Q: The site on this PH domain-containing protein from Paramecium mixes exposed hydrophobic side chains with charged and polar ones, across strands, helices and loops. How does a nanobody cover the greasy parts without burying a polar group that has no partner?

The target is: MDTHKYVKAGEVFVKHHKFGVEKIRLVYIIDDILYWTKPEDFNKQKPKGKIKLEDILQIENGLKKAKKIKDLERASNCFSIITKERTLELEASNIQIKNLWTNIINNILKKYSTPQQ

The starting nanobody (VHH) is: QVQLVESGGALVQPGGSLRLSCAASGFTVRKAFMRWYRQAPGKEREWVAAISPKGDSTTYEDSVKGRFTISRDDARNTVYLQMNSLKPEDTAVYYCAALPLSELKKNLRRGLYEHWGQGTQVTVSS

Computed backbone of the complex, before any changes:
């Protein structure tokens, strides 16, 4: 219940790009759309991008395209959201936040793997 | 100049209650991601509770859900952890941590870096 409202308010992640580029993003979920925006845009007025949760093919541990992270703790906090059009690579501030978000997203994805009711 | 000072840790009996405080300076708690962590003897530090900036949502680790409440007083720039129905397994040093939004606007040099307080000891003993 309150976790649903938590992801709507959002959480900060490092968004990893190709060639080792790292950006901090506020990531939030509203109406089964995952958005990311600048961390100073906490009023969510100008999101930089979005992914429909129904378009997610899978969520995998670790970074798939970005530069490997030497710090093992940071590396364990990483996950990748894979769609046909893009892969969003995120790093949480700790393993509990990573697991919380991946679990919430996977639970939402379950409704897209069943026939519409 | 970010500082976090926890207080309120004590020795209590099982079933008892405590309220921890985290007084913050150098930033506004309303404009930060605020969290509580704990570390029991011989164990790794674990996340306990979090409150979003604005205060419009909270979340909790499963073992404390329904017993602990994170809250804050923006006027006093302080975050609280109300702990009810305490159990011996809640015995730990409790830490307040912060990610101020103002620091997140600056270029990041190396991932996310939380600021931590020194901790306050909670002991739940029969």
């Amino acid at each position: 219940m309150d976790t649903h409202k938590y992801v709507k308010a959002g959480e900060v992640f490092v968004k990893h790009h190709k060639f080792g580029v790292e950006k901090i993003r506020l990531v939030y979920i509203i109406d089964d759309i995952l958005y990311w925006t600048k961390p100073e845009d906490f009023n969510k007025q100008k999101p930089k991008g979005k992914i429909k949760l129904e378009d997610i093919l899978q969520i995998e541990n670790g970074l798939k395209k970005a530069k490997k992270i030497k710090d093992l703790e940071r590396a364990s906090n990483c996950f990748s959201i894979i769609t046909k059009e893009r892969t969003l690579e995120l790093e949480a501030s700790n393993i509990q936040i990573k697991n919380l978000w991946t679990n919430i997203i996977n639970n939402i994805l379950k409704k897209y793997s069943t026939p519409q009711q | 100049q970010v500082q976090l000072v926890e207080s309120g840790g004590a020795l209590v009996q099982p079933g008892g209650s405590l309220r921890l405080s985290c007084a913050a300076s150098g930033f506004t708690v309303r404009k930060a991601f605020m969290r509580w962590y704990r570390q029991a003897p011989g164990k790794e530090r674990e996340w306990v509770a979090a409150i979003s900036p604005k205060g419009d949502s909270t979340t909790y680790e499963d073992s404390v859900k329904g017993r602990f409440t994170i809250s804050r007083d923006d006027a006093r720039n302080t975050v609280y952890l109300q702990m009810n129905s305490l159990k011996p397994e809640d015995t730990a040093v409790y830490y307040c941590a912060a990610l101020p939004l103002s620091e997140l606007k600056k270029n990041l040099r190396r991932g996310l870096y939380e600021h931590w307080g020194q901790g306050t000891q909670v002991t739940v003993s029969s």

A: We can examine that by comparing each new design with the incumbent, the best one so far. Every complex here is a computed model, and every outcome a prediction rather than a measurement. Numbering runs sequentially along each chain, not by an antibody scheme, and mutations are always in the binder.

Q: Glu114 in CDR3 grazes the target's Asn94. What does Glu114Asn do?

A: It ranks lower, and the model cannot place the binder reliably. The shorter, neutral side chain may lack useful reach or charge.

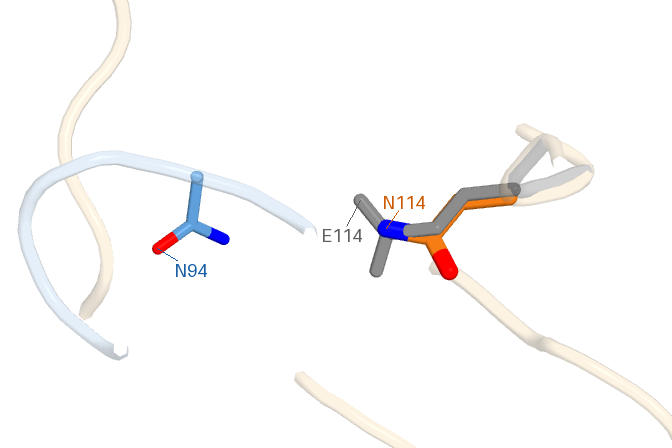
Glu114Asn is overlaid on the earlier pose near target Asn94, with the old side chain gray, the new one orange and target residues blue. In every panel, a dashed line is a polar contact in that particular model; the text counts only contacts that most of the models share.

Q: And Glu114Ala, which leaves only a methyl group near the target's Asn94?

A: Predicted affinity decreases, again without a trustworthy pose, so Glu114 stays. Both replacements shorten the side chain and remove its charge, suggesting that one of those properties matters despite the faint contact.

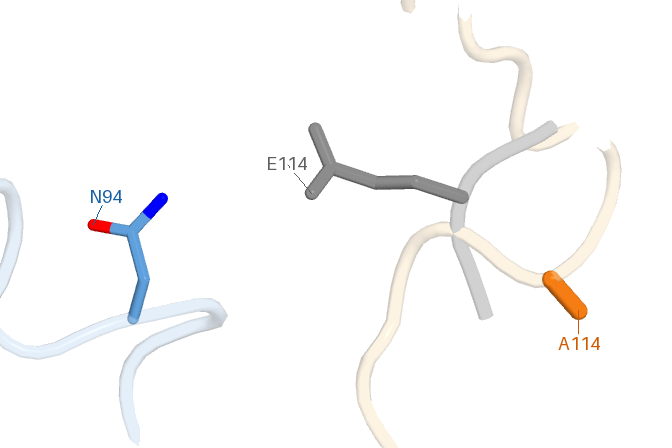
Glu114Ala is shown beside target Asn94.

Q: Asp56 in CDR2 only brushes the target's Ala9. How does Asp56Asn fare?

A: The ranking is essentially unchanged, and the incumbent stands. Asn56 makes no persistent contact with the target, so this charge probably matters little.

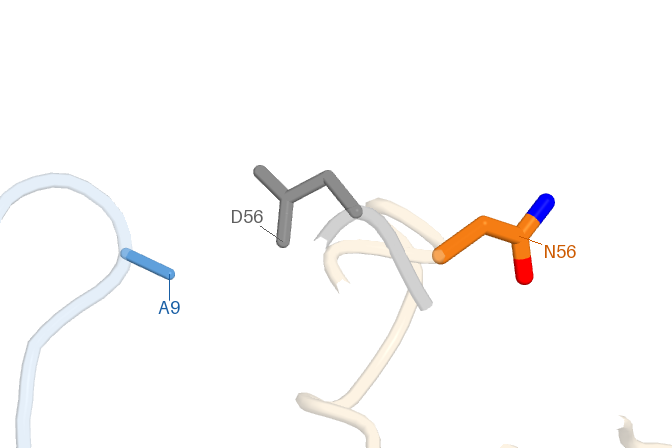
Asp56Asn is shown near target Ala9.

Q: Leu101 in CDR3 rests against the target's Phe42. What about Leu101Phe?

A: This design ranks higher and becomes the incumbent. Phe101 still meets Phe42, and the binder's Leu99 now reaches the target's Val12. An aromatic partner may suit Phe42, or the larger ring may settle the loop differently.

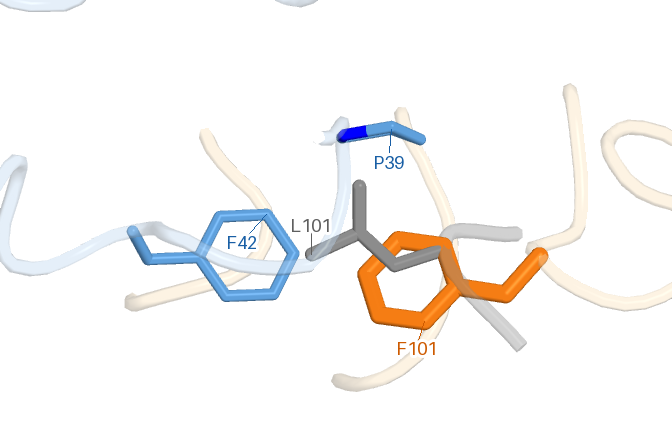
Leu101Phe appears with target Pro39 and Phe42.

Q: Gly111 in CDR3 lies just within reach of the target's Arg74 and Glu91. What follows from Gly111Trp?

A: By the model, it is far less likely to bind, and Gly111 is retained. No dependable pose emerges. There may be no room for an indole, or the loop may need backbone angles that glycine adopts most easily.

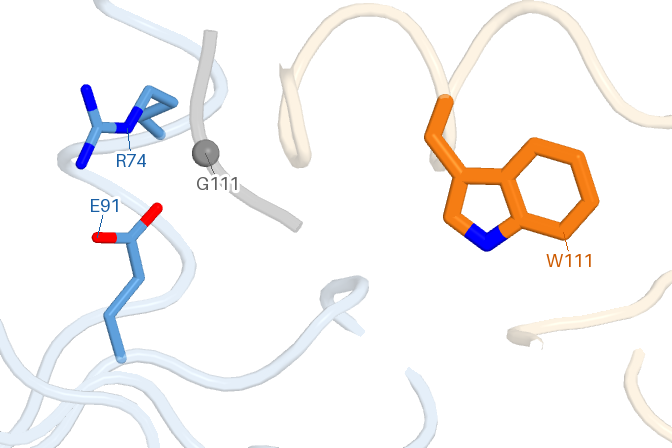
Gly111Trp is overlaid on the earlier pose beside target Arg74 and Glu91.

Q: Phe33 in CDR1 contacts the target's Val12 and Leu26, while Ser57 in CDR2 skims its Ala9. What does Phe33Tyr/Ser57Lys do?

A: The pair is expected to reduce affinity greatly and is dropped. The modelled placement is uncertain. A hydroxyl could be costly against hydrophobic residues, and a lysine could be repelled by the target's Lys5, but neither mutation can be blamed alone.

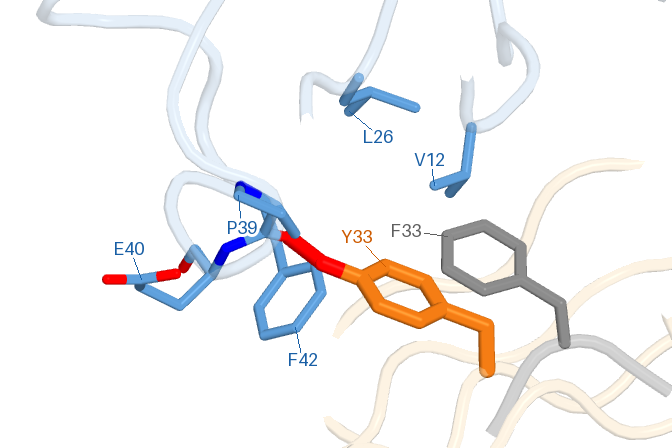
Phe33Tyr is shown among target Val12, Leu26, Pro39, Glu40 and Phe42.

Q: In CDR3, Leu104 covers the target's Val12, Ile24 and Pro39, and Leu108 also leans on that Ile24. How does Leu104Ile/Leu108Ile compare?

A: It ranks lower, so both leucines stay. There is no reliable pose to inspect. Isoleucine is similarly hydrophobic but branches closer to the backbone, so shape probably matters at one or both positions.

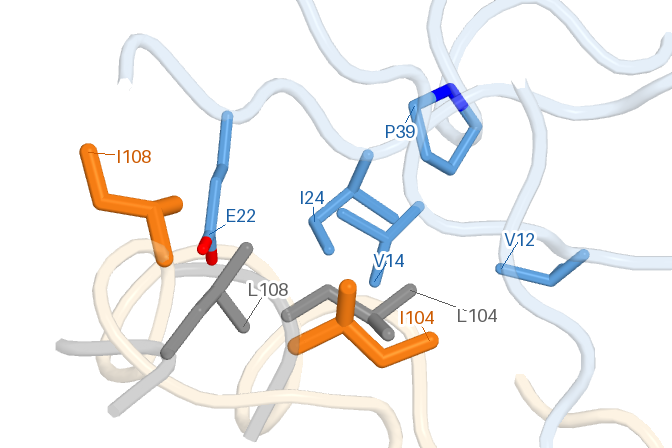
Leu104Ile/Leu108Ile appears with target Val12, Val14, Glu22, Ile24 and Pro39.

Q: Pro53 in CDR2 sits against the target's Phe42. What happens with Pro53Gln?

A: Predicted affinity falls, and the proline is kept. The model settles on no clear arrangement. A flexible, polar glutamine plausibly gives up both the loop's stiffness and a nonpolar surface for the ring.

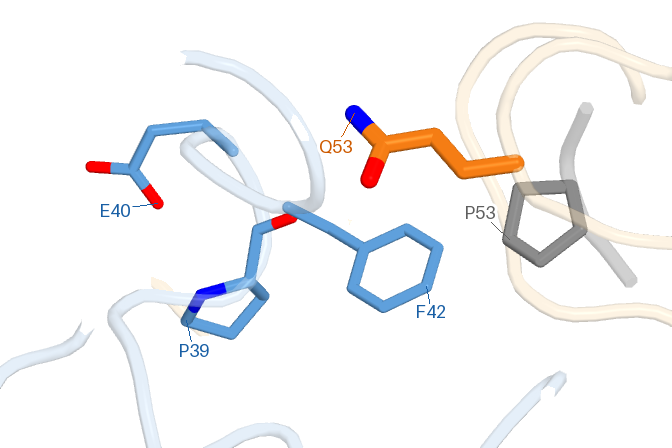
Pro53Gln is shown near target Pro39, Glu40 and Phe42.

Q: Gly55 in CDR2 has no lasting contact with the target. What is the effect of Gly55Thr?

A: It is expected to enhance affinity and is carried forward. Thr55 only grazes the target's Ala9. Meanwhile, the binder's Phe33 and Leu104 lose contact with the target's Leu26 and Pro39 respectively, and the binder's Lys54 loses its hydrogen bond to target Asn43. These contacts do not explain the gain, though threonine may restrict a flexible loop.

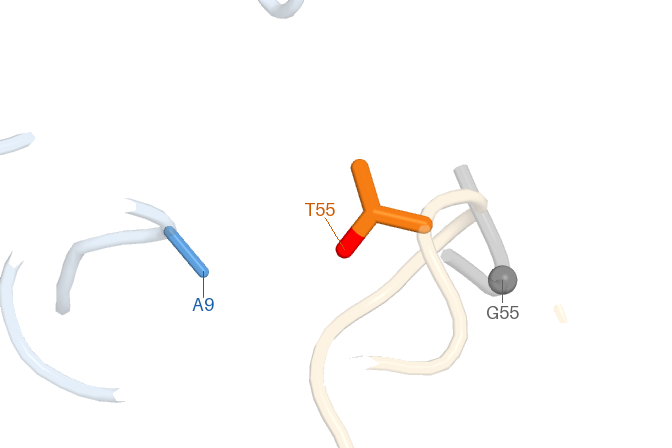
Gly55Thr is shown beside target Ala9.

Q: Thr58 in CDR2 makes a marginal contact with the target's Met1. And Thr58Leu?

A: That design ranks below the incumbent and is set aside. Leu58 finds no stable partner. The binder's Leu104 regains target Pro39, but the binder's Arg35 loses its hydrogen bond to target Ser93. The added hydrophobic surface seems to have nothing to cover.

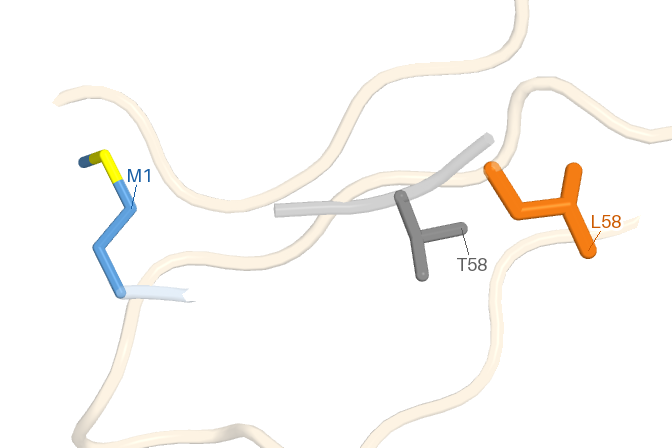
Thr58Leu appears near target Met1.

Q: Also in CDR2, Ser52 lightly touches the target's Ala9, and Lys54 lies against its Phe42. What does Ser52Asn/Lys54Leu do?

A: Predicted affinity increases, making this the incumbent. Asn52 packs against the target's Ala9 and hydrogen-bonds to the backbone of Ala9 and Gly10. Leu54 contacts the target's Leu26 as well as Phe42, while the binder's Phe101 leaves Phe42. An amide paired with backbone and a leucine on a greasy patch could each help, and this design cannot separate them.

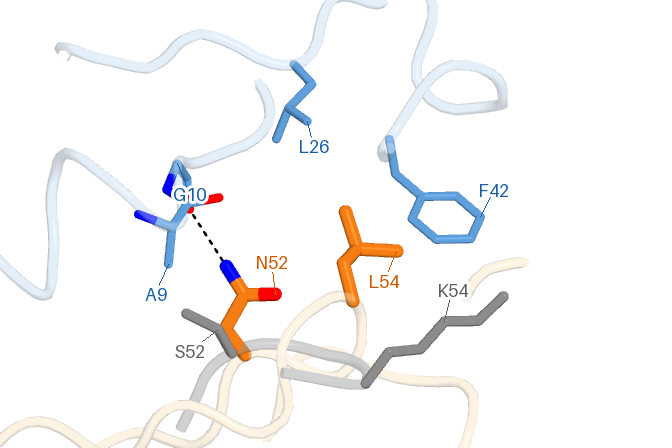
Ser52Asn/Lys54Leu is shown with target Ala9, Gly10, Leu26 and Phe42.

Q: The binder's Ser57 now brushes the target's Lys5 and Ala9. How does Ser57Val fare?

A: The model finds it more likely to bind, and it takes over as incumbent. Val57 packs against both residues. Its methyl groups probably suit the alanine and the hydrocarbon stretch of the lysine better than a hydroxyl does.

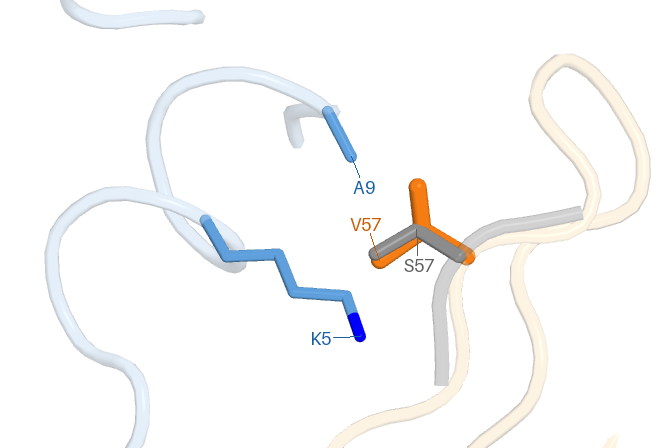
Ser57Val appears beside target Lys5 and Ala9.

Q: Leu112 in CDR3 nestles among the target's Val12, Phe13, Val14, Ile24 and Ser93. What about Leu112Phe?

A: It ranks lower, so Leu112 remains. Phe112 keeps all those neighbours and adds the target's Ala92, so the contacts alone do not account for the drop. Perhaps the rigid ring fits less comfortably than leucine.

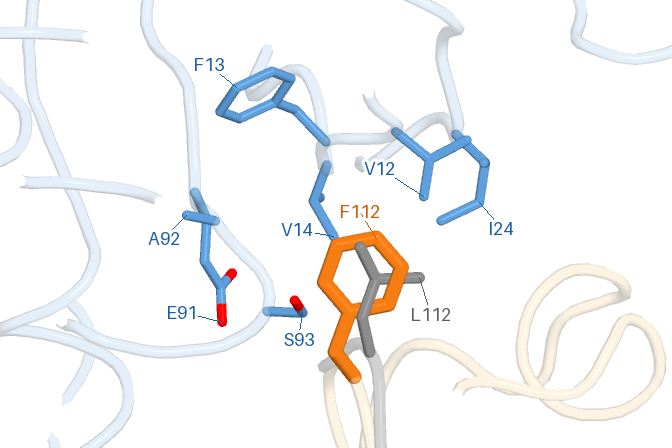
Leu112Phe is shown among target Val12, Phe13, Val14, Ile24, Glu91, Ala92 and Ser93.

Q: The binder's Leu54 spans the target's Leu26 and Phe42. What does the reversal Leu54Lys show?

A: Predicted affinity decreases, and the leucine is retained. Lys54 reaches Phe42 but not Leu26, and the binder's Thr55 loses its packing against target Ala9. The binder's Phe33, Pro53 and Phe101 pick up the target's Leu26, Phe42 and Pro39 respectively, apparently without compensating. Because the binder's Asn52 is unchanged, this isolates a benefit of leucine, probably its better match to the hydrophobic patch.

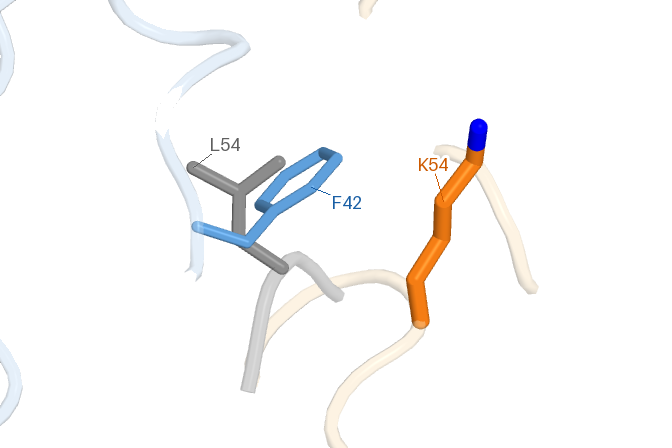
Leu54Lys is shown by target Phe42, with the earlier binder overlaid on the new pose.

Q: Arg109 in CDR3 hydrogen-bonds through its backbone to the target's Arg74. What does Arg109Asn change?

A: The two designs rank about level, so Arg109 stays. Asn109 keeps that backbone bond and makes one to the target's Glu22. An interaction through the main chain plausibly depends little on the side chain.

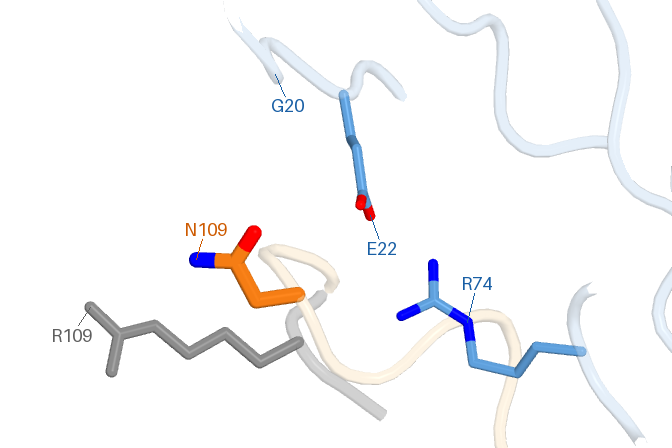
Arg109Asn appears with target Gly20, Glu22 and Arg74.

Q: In the incumbent, Thr55 rests on the target's Ala9. What happens with Thr55Gly?

A: It ranks far lower, and the threonine is kept. Gly55 has no steady contact, the binder's Asn52 loses its bonds to the backbone of target Ala9 and Gly10, and the binder's Leu54 loses target Leu26, although its Phe101 regains target Phe42. Threonine probably holds CDR2 in a shape that its new neighbours rely on, which would explain why removing it now costs more than adding it first gained.

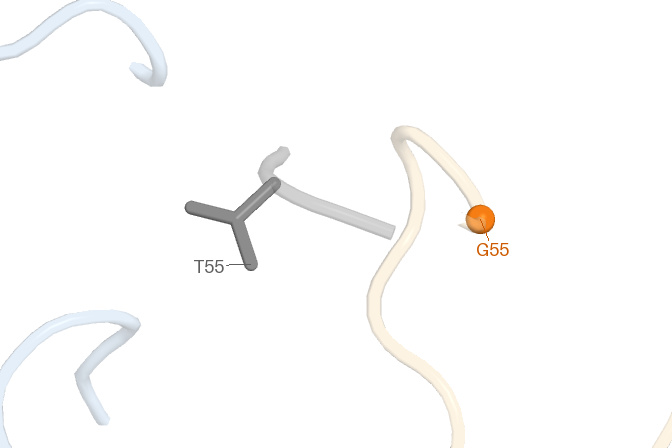
Thr55Gly is shown with the earlier binder overlaid on the new pose and no target residue close enough to draw.

Q: Which design is best overall?

A: The one carrying Ser52Asn/Lys54Leu/Gly55Thr/Ser57Val/Leu101Phe. It ranks far higher than the starting nanobody, and its interface is predicted with confidence.

Its sequence is: QVQLVESGGALVQPGGSLRLSCAASGFTVRKAFMRWYRQAPGKEREWVAAINPLTDVTTYEDSVKGRFTISRDDARNTVYLQMNSLKPEDTAVYYCAALPFSELKKNLRRGLYEHWGQGTQVTVSS

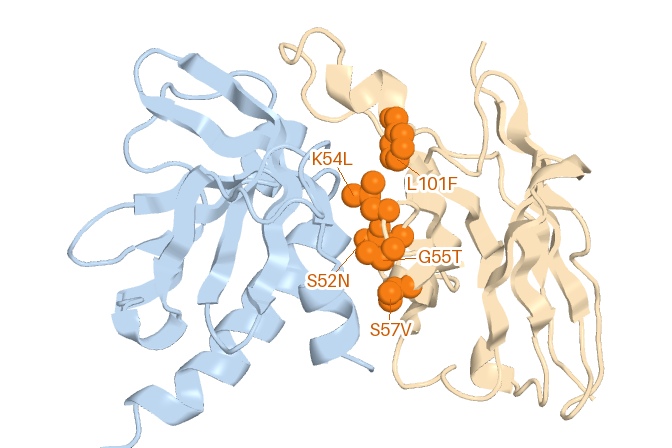
The whole final complex shows the target in pale blue and the binder in pale orange, with side chains that differ from the start as orange spheres.

Q: So what does this target want from a binder?

A: In CDR3, the predictions favor leucines at 104, 108 and 112, covering the target's hydrophobic strand surface around Val12 and Ile24, along with glycine at 111 and glutamate at 114, which ends up hydrogen-bonded to target Asn94. Phenylalanine at binder position 101 is favored when introduced, though its contact with target Phe42 does not persist.

In CDR2, they favor leucine at 54 against the target's Leu26 and Phe42, small branched side chains at 55 and 57 against its Ala9, and proline at 53. The binder's Asn52 pairs with target backbone, although its own contribution is never isolated.

Polar contacts complete the modelled interface. The binder's Arg35 and Lys65 form salt bridges with the target's Glu11 and Asp2 respectively, and the binder's Tyr37 hydrogen-bonds to target Asn94, but no mutation tests them.

In the binder, the predictions argue against aromatic bulk at 111 or 112, a short neutral residue at 114, glutamine at 53, lysine at 54, glycine at 55 and leucine at 58, as well as the pairs Phe33Tyr/Ser57Lys and Leu104Ile/Leu108Ile. Overall, they favor moderately sized hydrophobic side chains where the target offers a nonpolar partner, and keeping the residues that appear to hold the loops in shape.